# Designing a nanobody against a DUF402 protein

The target is a DUF402 domain-containing protein from Actinomycetes.

Target sequence: MVDEVLLRFTKWDGREHWLAPLWRLGIDDHGVWLGGPAGTVFTRPEVVAYEATGPLVMLVPKGRPWVATFYGEGHRHDTRVYVDMATPAVWSDSGDEVTMVDLDLDVVRTQDARVYVDDEDEFAEHQVRFGYPREVVRMAESTRDEVLVAVRAEQAPFAPAVWEPWLGQVS

Starting nanobody, numbered sequentially rather than by an antibody scheme: QLQLVESGGGLVQAGGSLRLSCTASGSTYFMGWFRQGPGKEREFVAVIMWRSGSTYYVDSVKGRFTISRDNAKNTLYLQMNSLKSEDTAVYYCAAVGRTRPLRRYWGKGTRVTVSS

Folding the sequences together gives this model.
């Protein structure tokens, strides 16, 4: 049941962004849940790897243009919920790798419940540099707006009752 | 408790080769290699997916390092060729235990020193 999964973010031009080995915890109505125990290492080209100092889980929804990370205790940052706007996830044939194209926009909820959108200037710049198709821009913006409302209101799957049990399966 | 025992580290001249081994005391998910160079944070080197056997490498070692495993011996290997001074580090074997909550286990490390 628990399987290793390589998480791979890329940029629109195909270059590597983030890569991490994670663990398939299971599936529910919201999607596939991946776990990263404390000590999980995230890498990207030309940077020193980041080691997560606490546990995390990631929700990969089917066919939705976002992915959500939920952080446990012990991390060096104050983020609780981090939602990346990205192309819908593509799974390898063997199911051991999942790939998404980062679309820059992020919705963040902090430990003290502040909610904001991040990297809007990067999104504007990348629309020109990478030539995002107009429908991709509309998808990312529409999804960011929907996610922002849902994260603020703690609507499922962003309700703690949904993700905390998954997080309890990782340490 | 899962235990990981590394071996094979040492002093080698640039251009040389070493082979690291890591034996796990029990069933694991993922076995991979990480390293920590002097004054640096720990970095991912290579991972081999337990089920598929698919391998992934940090760009700086692609073409020079090969990760492999022997499931019958519950052992992970790292063949390091064409070593460079920047490969000098303590190399750590890592795995995740099969019971929940999932926890990553690390070996104590084996030192590799590449002299010019």
């Amino acid at each position: 049941m628990v399987d290793e999964v390589l998480l791979r973010f890329t940029k629109w031009d195909g270059r590597e962004h983030w890569l991490a080995p994670l663990w398939r915890l299971g599936i529910d109505d919201h999607g596939v849940w991946l776990g990263g125990p404390a000590g999980t290492v995230f890498t990207r080209p030309e940077v020193v790897a980041y080691e997560a100092t606490g546990p995390l889980v990631m929700l990969v929804p089917k066919g939705r243009p976002w992915v959500a990370t939920f952080y446990g205790e012990g991390h060096r940052h104050d983020t609780r919920v981090y939602v990346d706007m990205a192309t819908p996830a593509v799974w390898s044939d063997s199911g051991d790798e999942v790939t998404m194209v980062d679309l820059d926009l992020d919705v963040v909820r902090t430990q003290d419940a502040r909610v904001y959108v991040d990297d809007e200037d990067e999104f504007a710049e990348h629309q020109v540099r990478f030539g995002y198709p107009r429908e991709v821009v509309r998808m990312a913006e529409s999804t960011r707006d929907e996610v922002l409302v849902a994260v603020r209101a703690e609507q499922a799957p962003f309700a703690p009752a949904v993700w905390e049990p998954w997080l309890g399966q990782v340490s | 408790q899962l235990q990981l025992v590394e071996s094979g580290g040492g002093l080698v001249q640039a251009g040389g080769s070493l082979r690291l081994s890591c034996t796990a005391s029990g069933s694991t998910y993922f076995m991979g290699w990480f390293r920590q160079g002097p004054g640096k944070e720990r970095e991912f080197v290579a991972v081999i997916m337990w089920r598929s056997g698919s391998t992934y490498y940090v760009d700086s070692v692609k073409g020079r390092f090969t990760i492999s495993r022997d499931n019958a011996k519950n052992t992970l290997y790292l063949q390091m060729n064409s070593l460079k001074s920047e490969d000098t580090a303590v190399y750590y074997c890592a795995a995740v235990g099969r019971t929940r909550p999932l926890r990553r286990y690390w070996g104590k490390g084996t030192r590799v020193t590449v002299s010019s």

All structures and binding effects here are model predictions, so experiments might show something different.

## Step 1: L102T

L102T in the starting nanobody sharply decreases predicted affinity. The leucine rests against target W23 and L25, while its backbone hydrogen-bonds to those of target Q169 and S171. With threonine, the binder cannot be placed reliably, perhaps because a shorter, more polar side chain covers this hydrophobic patch poorly. The starting sequence remains the working design.

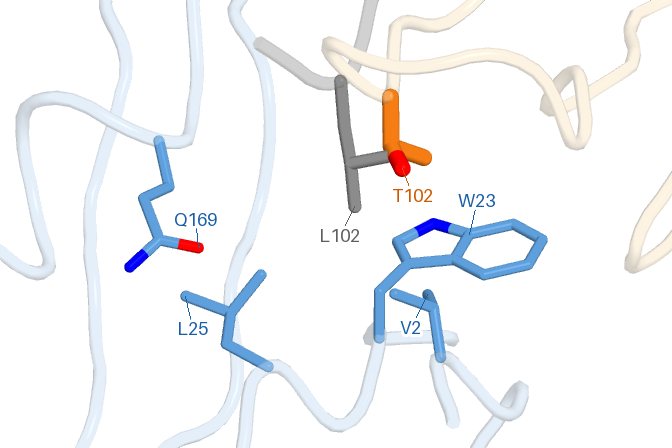
L102T overlaid on the earlier pose, with the old side chain gray, the new one orange and target V2, W23, L25 and Q169 blue. In every panel, a dashed line is a polar contact in that particular model; the discussion ignores those that don't recur across predictions.

## Step 2: Y29I

With Y29I, predicted affinity stays about the same. Tyrosine lies against target W23, and isoleucine keeps that contact while also reaching target E4. An aromatic ring seems dispensable here, but the swap brings no clear gain, so Y29 stays.

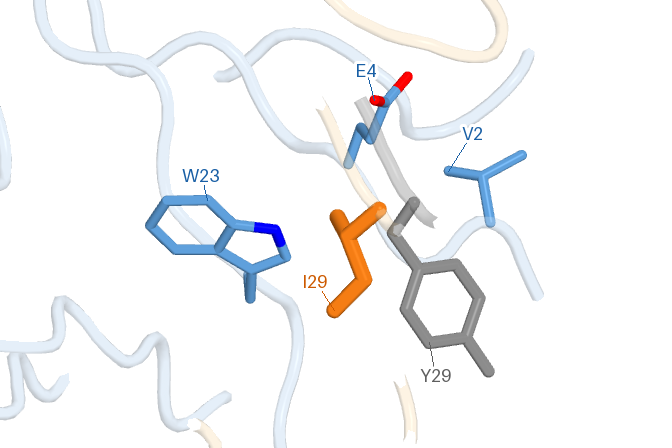
Y29I beside target V2, E4 and W23.

## Step 3: P101Y

Predicted affinity decreases steeply with P101Y. Proline nestles against Q169, V170 and S171 at the end of the target chain, whereas the tyrosine variant finds no dependable binding position. Proline's ring restricts the backbone and may hold this binder loop in shape, and it is kept.

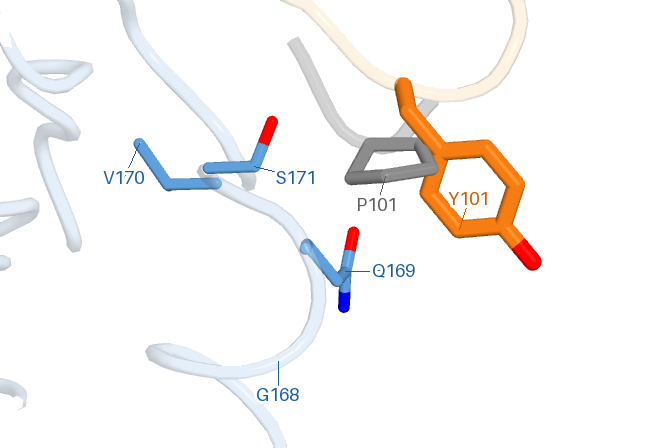
P101Y overlaid on the earlier pose, near target G168, Q169, V170 and S171.

## Step 4: G97F

G97F brings a large decrease in predicted affinity and is dropped. The glycine has no lasting contact with the target, so lost contacts do not explain why the complex becomes uncertain. The loop may need glycine's flexibility or lack room for a ring.

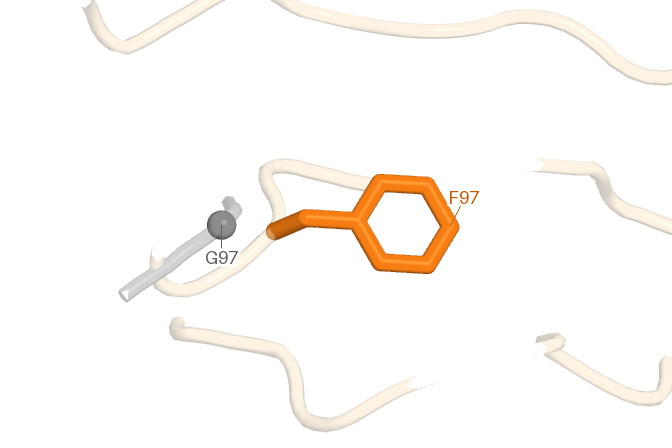
G97F, with no target residue close enough to be drawn.

## Step 5: R103V

After R103V, predicted affinity is far lower. Arginine only grazes target P37 and S171, yet valine leaves the binding arrangement in doubt. Those faint contacts explain little, though valine branches right beside the backbone and might distort the loop. R103 stays.

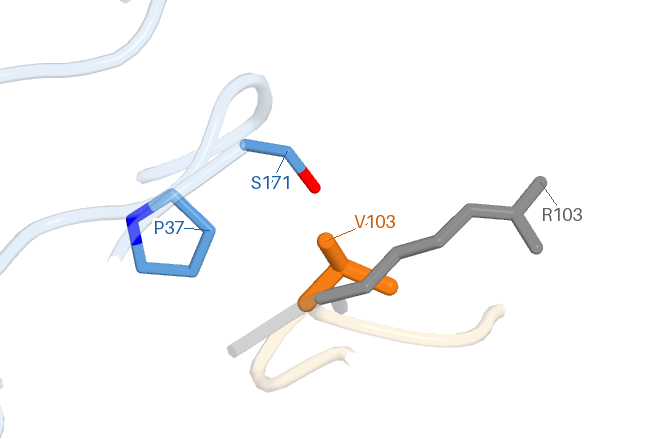
R103V overlaid on the earlier pose, near target P37 and S171.

## Step 6: F30V

F30V greatly decreases predicted affinity. The phenylalanine ring spans target E4, P21 and W23, and with valine no trustworthy complex emerges. Aromatic rings pair well with proline and tryptophan, and valine is probably too small to cover the same surface. F30 is retained.

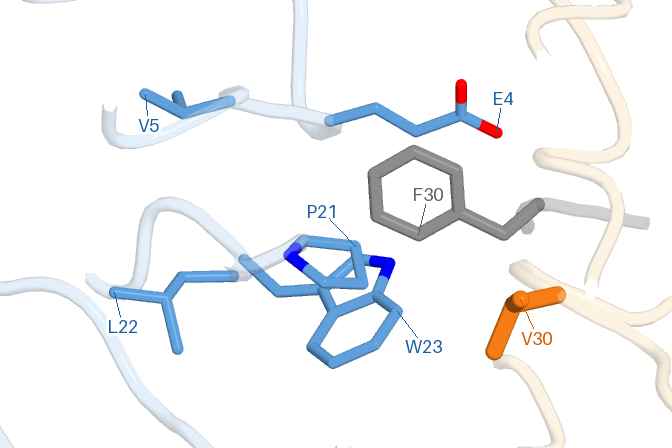
F30V among target E4, V5, P21, L22 and W23.

## Step 7: L102W

L102W also produces a steep decrease in predicted affinity. Leucine's fit against target W23 and L25 gives way to an uncertain placement of the binder. Hydrophobicity alone appears insufficient: tryptophan's bulk may disturb the backbone hydrogen bonds to target Q169 and S171. Leucine stays.

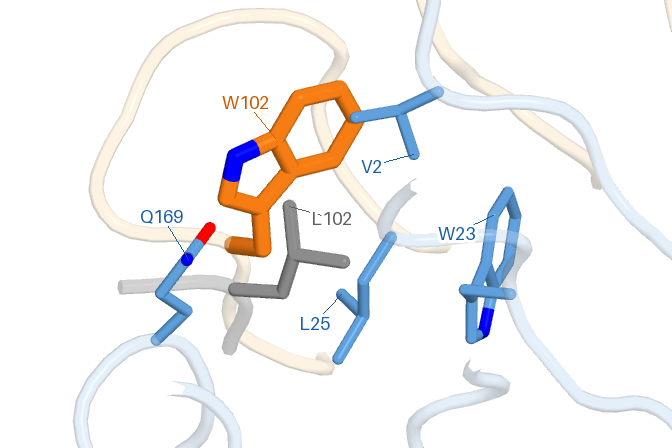
L102W overlaid on the earlier pose, near target V2, W23, L25 and Q169.

## Step 8: R103H

R103H leaves predicted affinity essentially unchanged. Histidine hydrogen-bonds to target S171, which arginine only brushes. Binder M49 also gains contact with target P21, and binder R100 bonds to the backbone of target R24. These additions bring no clear advantage and R103 stays, but its positive charge looks inessential.

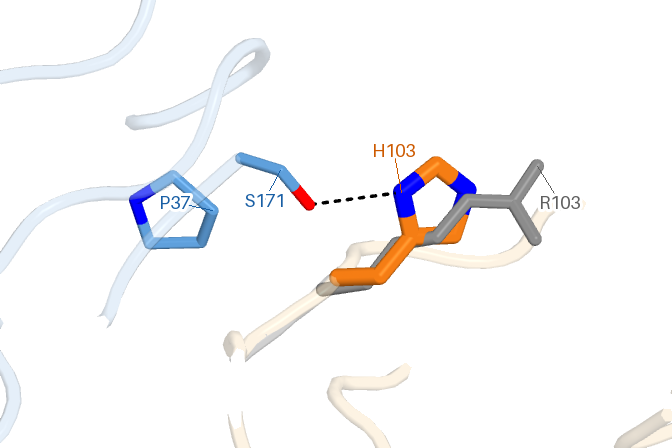
R103H beside target P37 and S171.

## Step 9: P101S

With P101S, predicted affinity decreases sharply. Proline's seat along target Q169, V170 and S171 has no reliable counterpart in the variant. Since small serine and large tyrosine both fare badly, rigidity seems to matter more than size. The working design is unchanged.

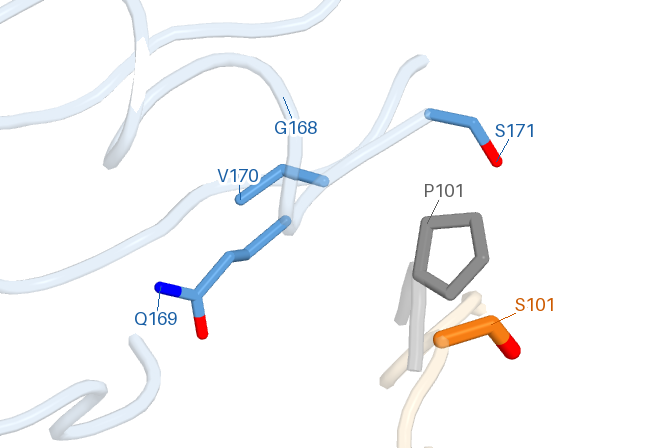
P101S overlaid on the earlier pose, near target G168, Q169, V170 and S171.

## Step 10: Y56F

Y56F increases predicted affinity. Tyrosine contacts target L6, while phenylalanine reaches target L19 and P21 as well. Losing the polar hydroxyl plausibly lets the ring settle into this nonpolar patch.

Two hydrogen bonds involving the backbone also appear, linking binder F30 to target E4 and binder R104 to target A38. Y56F joins the working design.

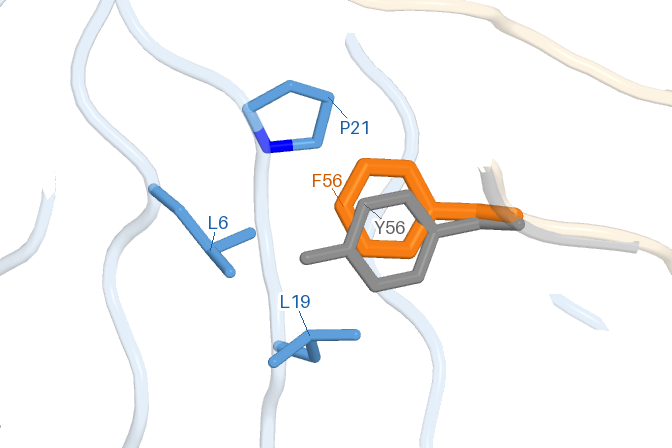
Y56F near target L6, L19 and P21, with the old binder overlaid on the new pose.

## Step 11: Y29R

Predicted affinity increases again with Y29R. In the working design, tyrosine touches target D3, E4 and W23 and hydrogen-bonds to D3. Arginine keeps those neighbors and forms a salt bridge with D3, suggesting that a long, positive side chain suits this acidic edge.

Elsewhere, binder F34 meets target E51 and binder R98 meets target W23. Binder F30 loses its backbone hydrogen bond to target E4, and binder P101 loses contact with target V170. Y29R is carried forward alongside Y56F.

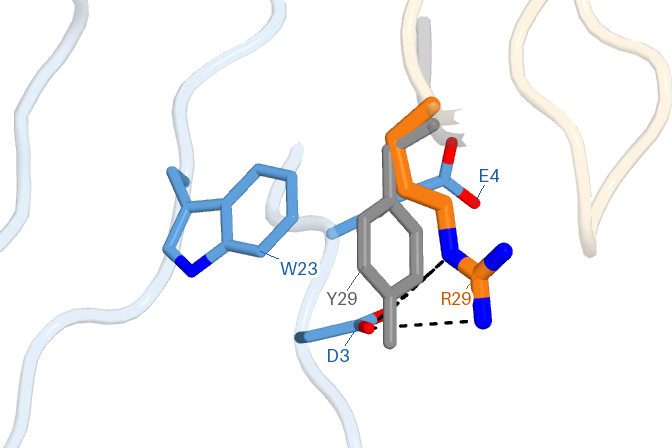
Y29R beside target D3, E4 and W23.

## Step 12: L102S

L102S causes a large decrease in predicted affinity. Leucine now sits against target W23 and V170, its backbone still bonded to target Q169 and S171. The serine variant has no convincing binding position, which suggests that the backbone pairing needs nonpolar support. It is discarded.

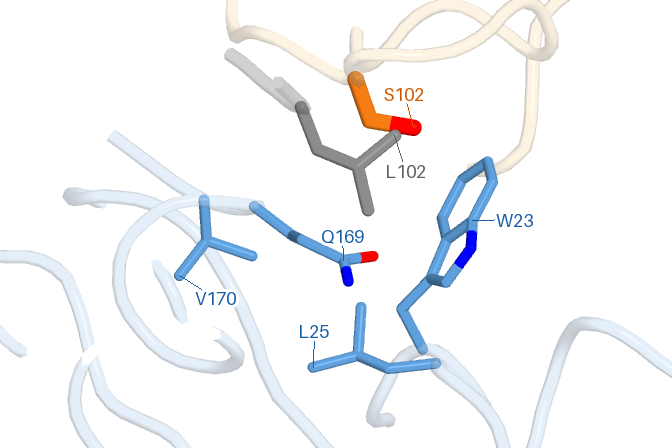
L102S overlaid on the earlier pose, near target W23, L25, Q169 and V170.

## Step 13: F30L

Predicted affinity decreases greatly with F30L. Leucine keeps phenylalanine's contacts with target P21 and W23 but loses target E4 and L22. Binder R29 also parts from target E4 and binder R98 from target W23, although binder P101 regains target V170. Together with the valine result, this points to a need for a broad, flat ring, and F30 stays.

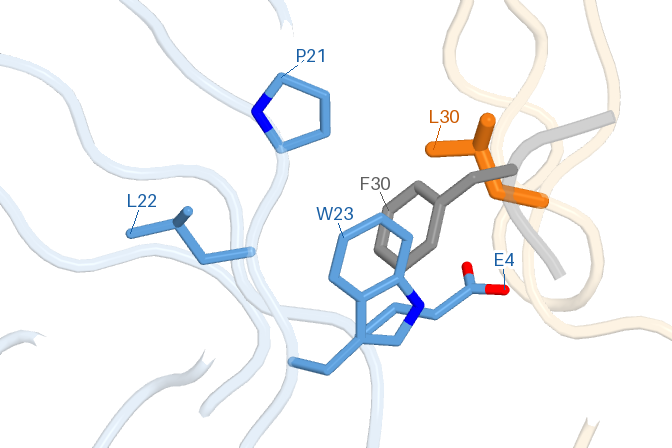
F30L among target E4, P21, L22 and W23.

## Step 14: R51N

R51N makes little difference to predicted affinity. Both residues have a backbone hydrogen bond with target E4, and asparagine adds a hydrogen bond to target D3. The shared backbone interaction may be what counts at this position. R51 is kept.

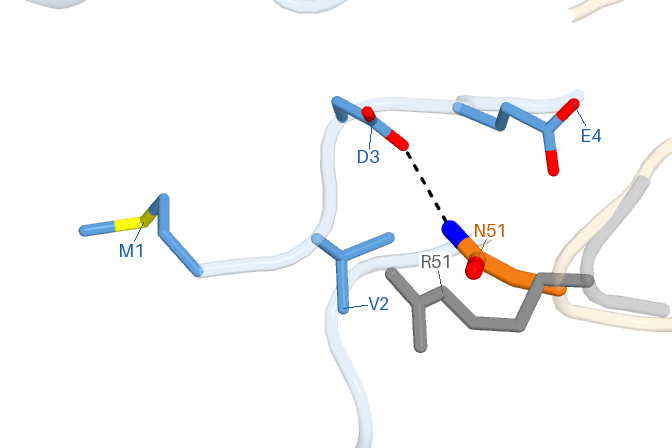
R51N near target M1, V2, D3 and E4.

## Step 15: L102G

With L102G, predicted affinity decreases steeply. Glycine has no side chain to replace leucine against target W23 and V170, and the complex becomes uncertain. Added loop flexibility may compound the lost packing. The working design keeps leucine.

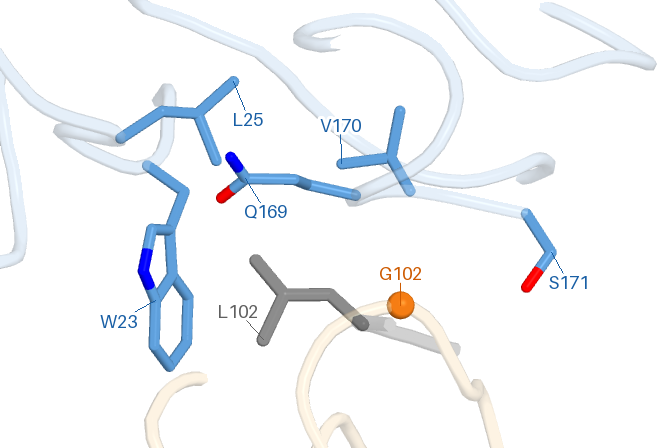
L102G overlaid on the earlier pose, near target W23, L25, Q169, V170 and S171.

## Step 16: R103T

R103T sharply decreases predicted affinity and is set aside. Arginine's glancing contacts with target P37 and S171 hardly account for the loss of a reliable complex. Threonine, like valine, branches at its first side-chain carbon, while the tolerated histidine does not, so loop geometry is a plausible cause.

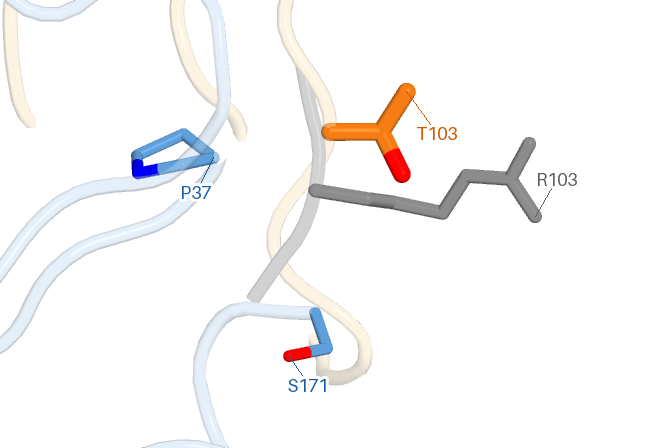
R103T beside target P37 and S171.

## Step 17: P101W

Predicted affinity is much lower after P101W. Proline now touches only target Q169, yet with tryptophan the binder has no dependable placement. As with tyrosine and serine, the likely cost is losing proline's hold on the backbone. P101 remains.

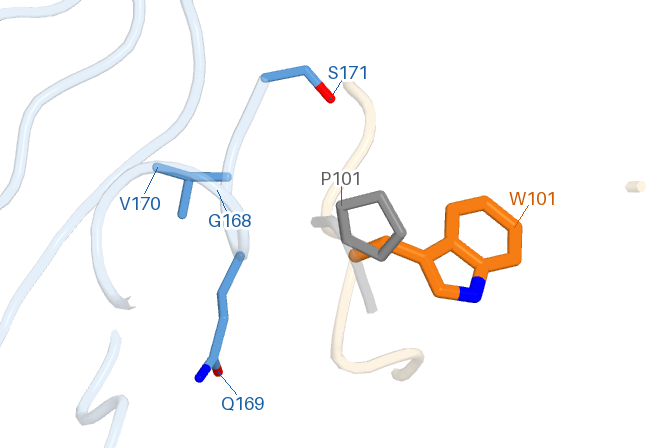
P101W overlaid on the earlier pose, near target G168, Q169, V170 and S171.

## Step 18: R104N

R104N leads to a large decrease in predicted affinity. Arginine lies against target G39 and hydrogen-bonds to the backbone of target A38 and G39. Asparagine can donate hydrogen bonds too, but it may be too short to reach, and the variant's binding position is unclear. R104 stays.

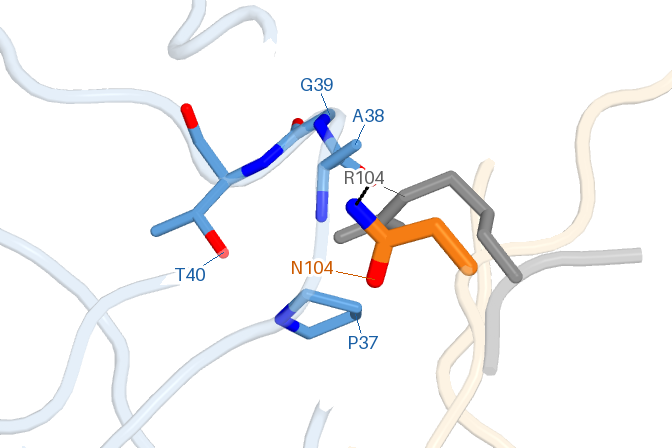
R104N near target P37, A38, G39 and T40.

## What this target wants from a binder

The best design is Y29R/Y56F, with a confidently modelled interface and a predicted affinity far above that of the starting nanobody.

Final sequence: QLQLVESGGGLVQAGGSLRLSCTASGSTRFMGWFRQGPGKEREFVAVIMWRSGSTFYVDSVKGRFTISRDNAKNTLYLQMNSLKSEDTAVYYCAAVGRTRPLRRYWGKGTRVTVSS

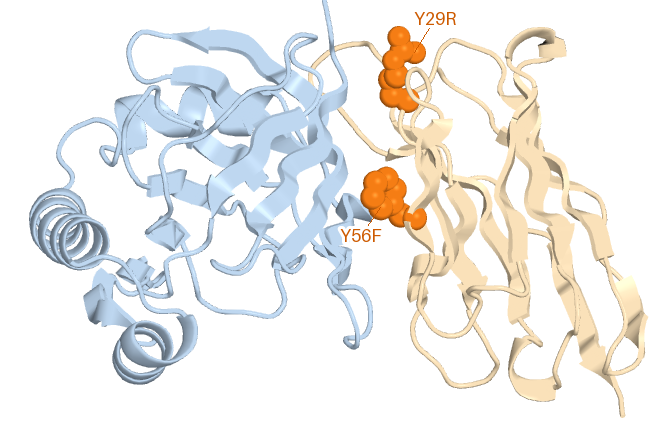
The final complex, with the target pale blue, the binder pale orange and the Y29R/Y56F side chains as orange spheres.

The predictions favor closely fitted nonpolar side chains at the center of the interface. That means phenylalanine at binder position 30 against target P21, L22 and W23, phenylalanine at 56 against target L6, L19 and P21, and leucine at 102 against target W23 and V170.

Around that center, they favor arginine at binder position 29 to pair with target D3, and arginine at 104 to reach the backbone of target A38 and G39. Binder G97 and P101 are best kept, probably because they shape the loop that pairs with the end of the target chain. Asparagine at binder position 51 and histidine at 103 are tolerated, though their extra hydrogen bonds bring no clear predicted gain.

The predictions argue against shrinking binder F30 or R104, making L102 smaller, bulkier or more polar, replacing P101, adding bulk at G97, or placing valine or threonine at 103.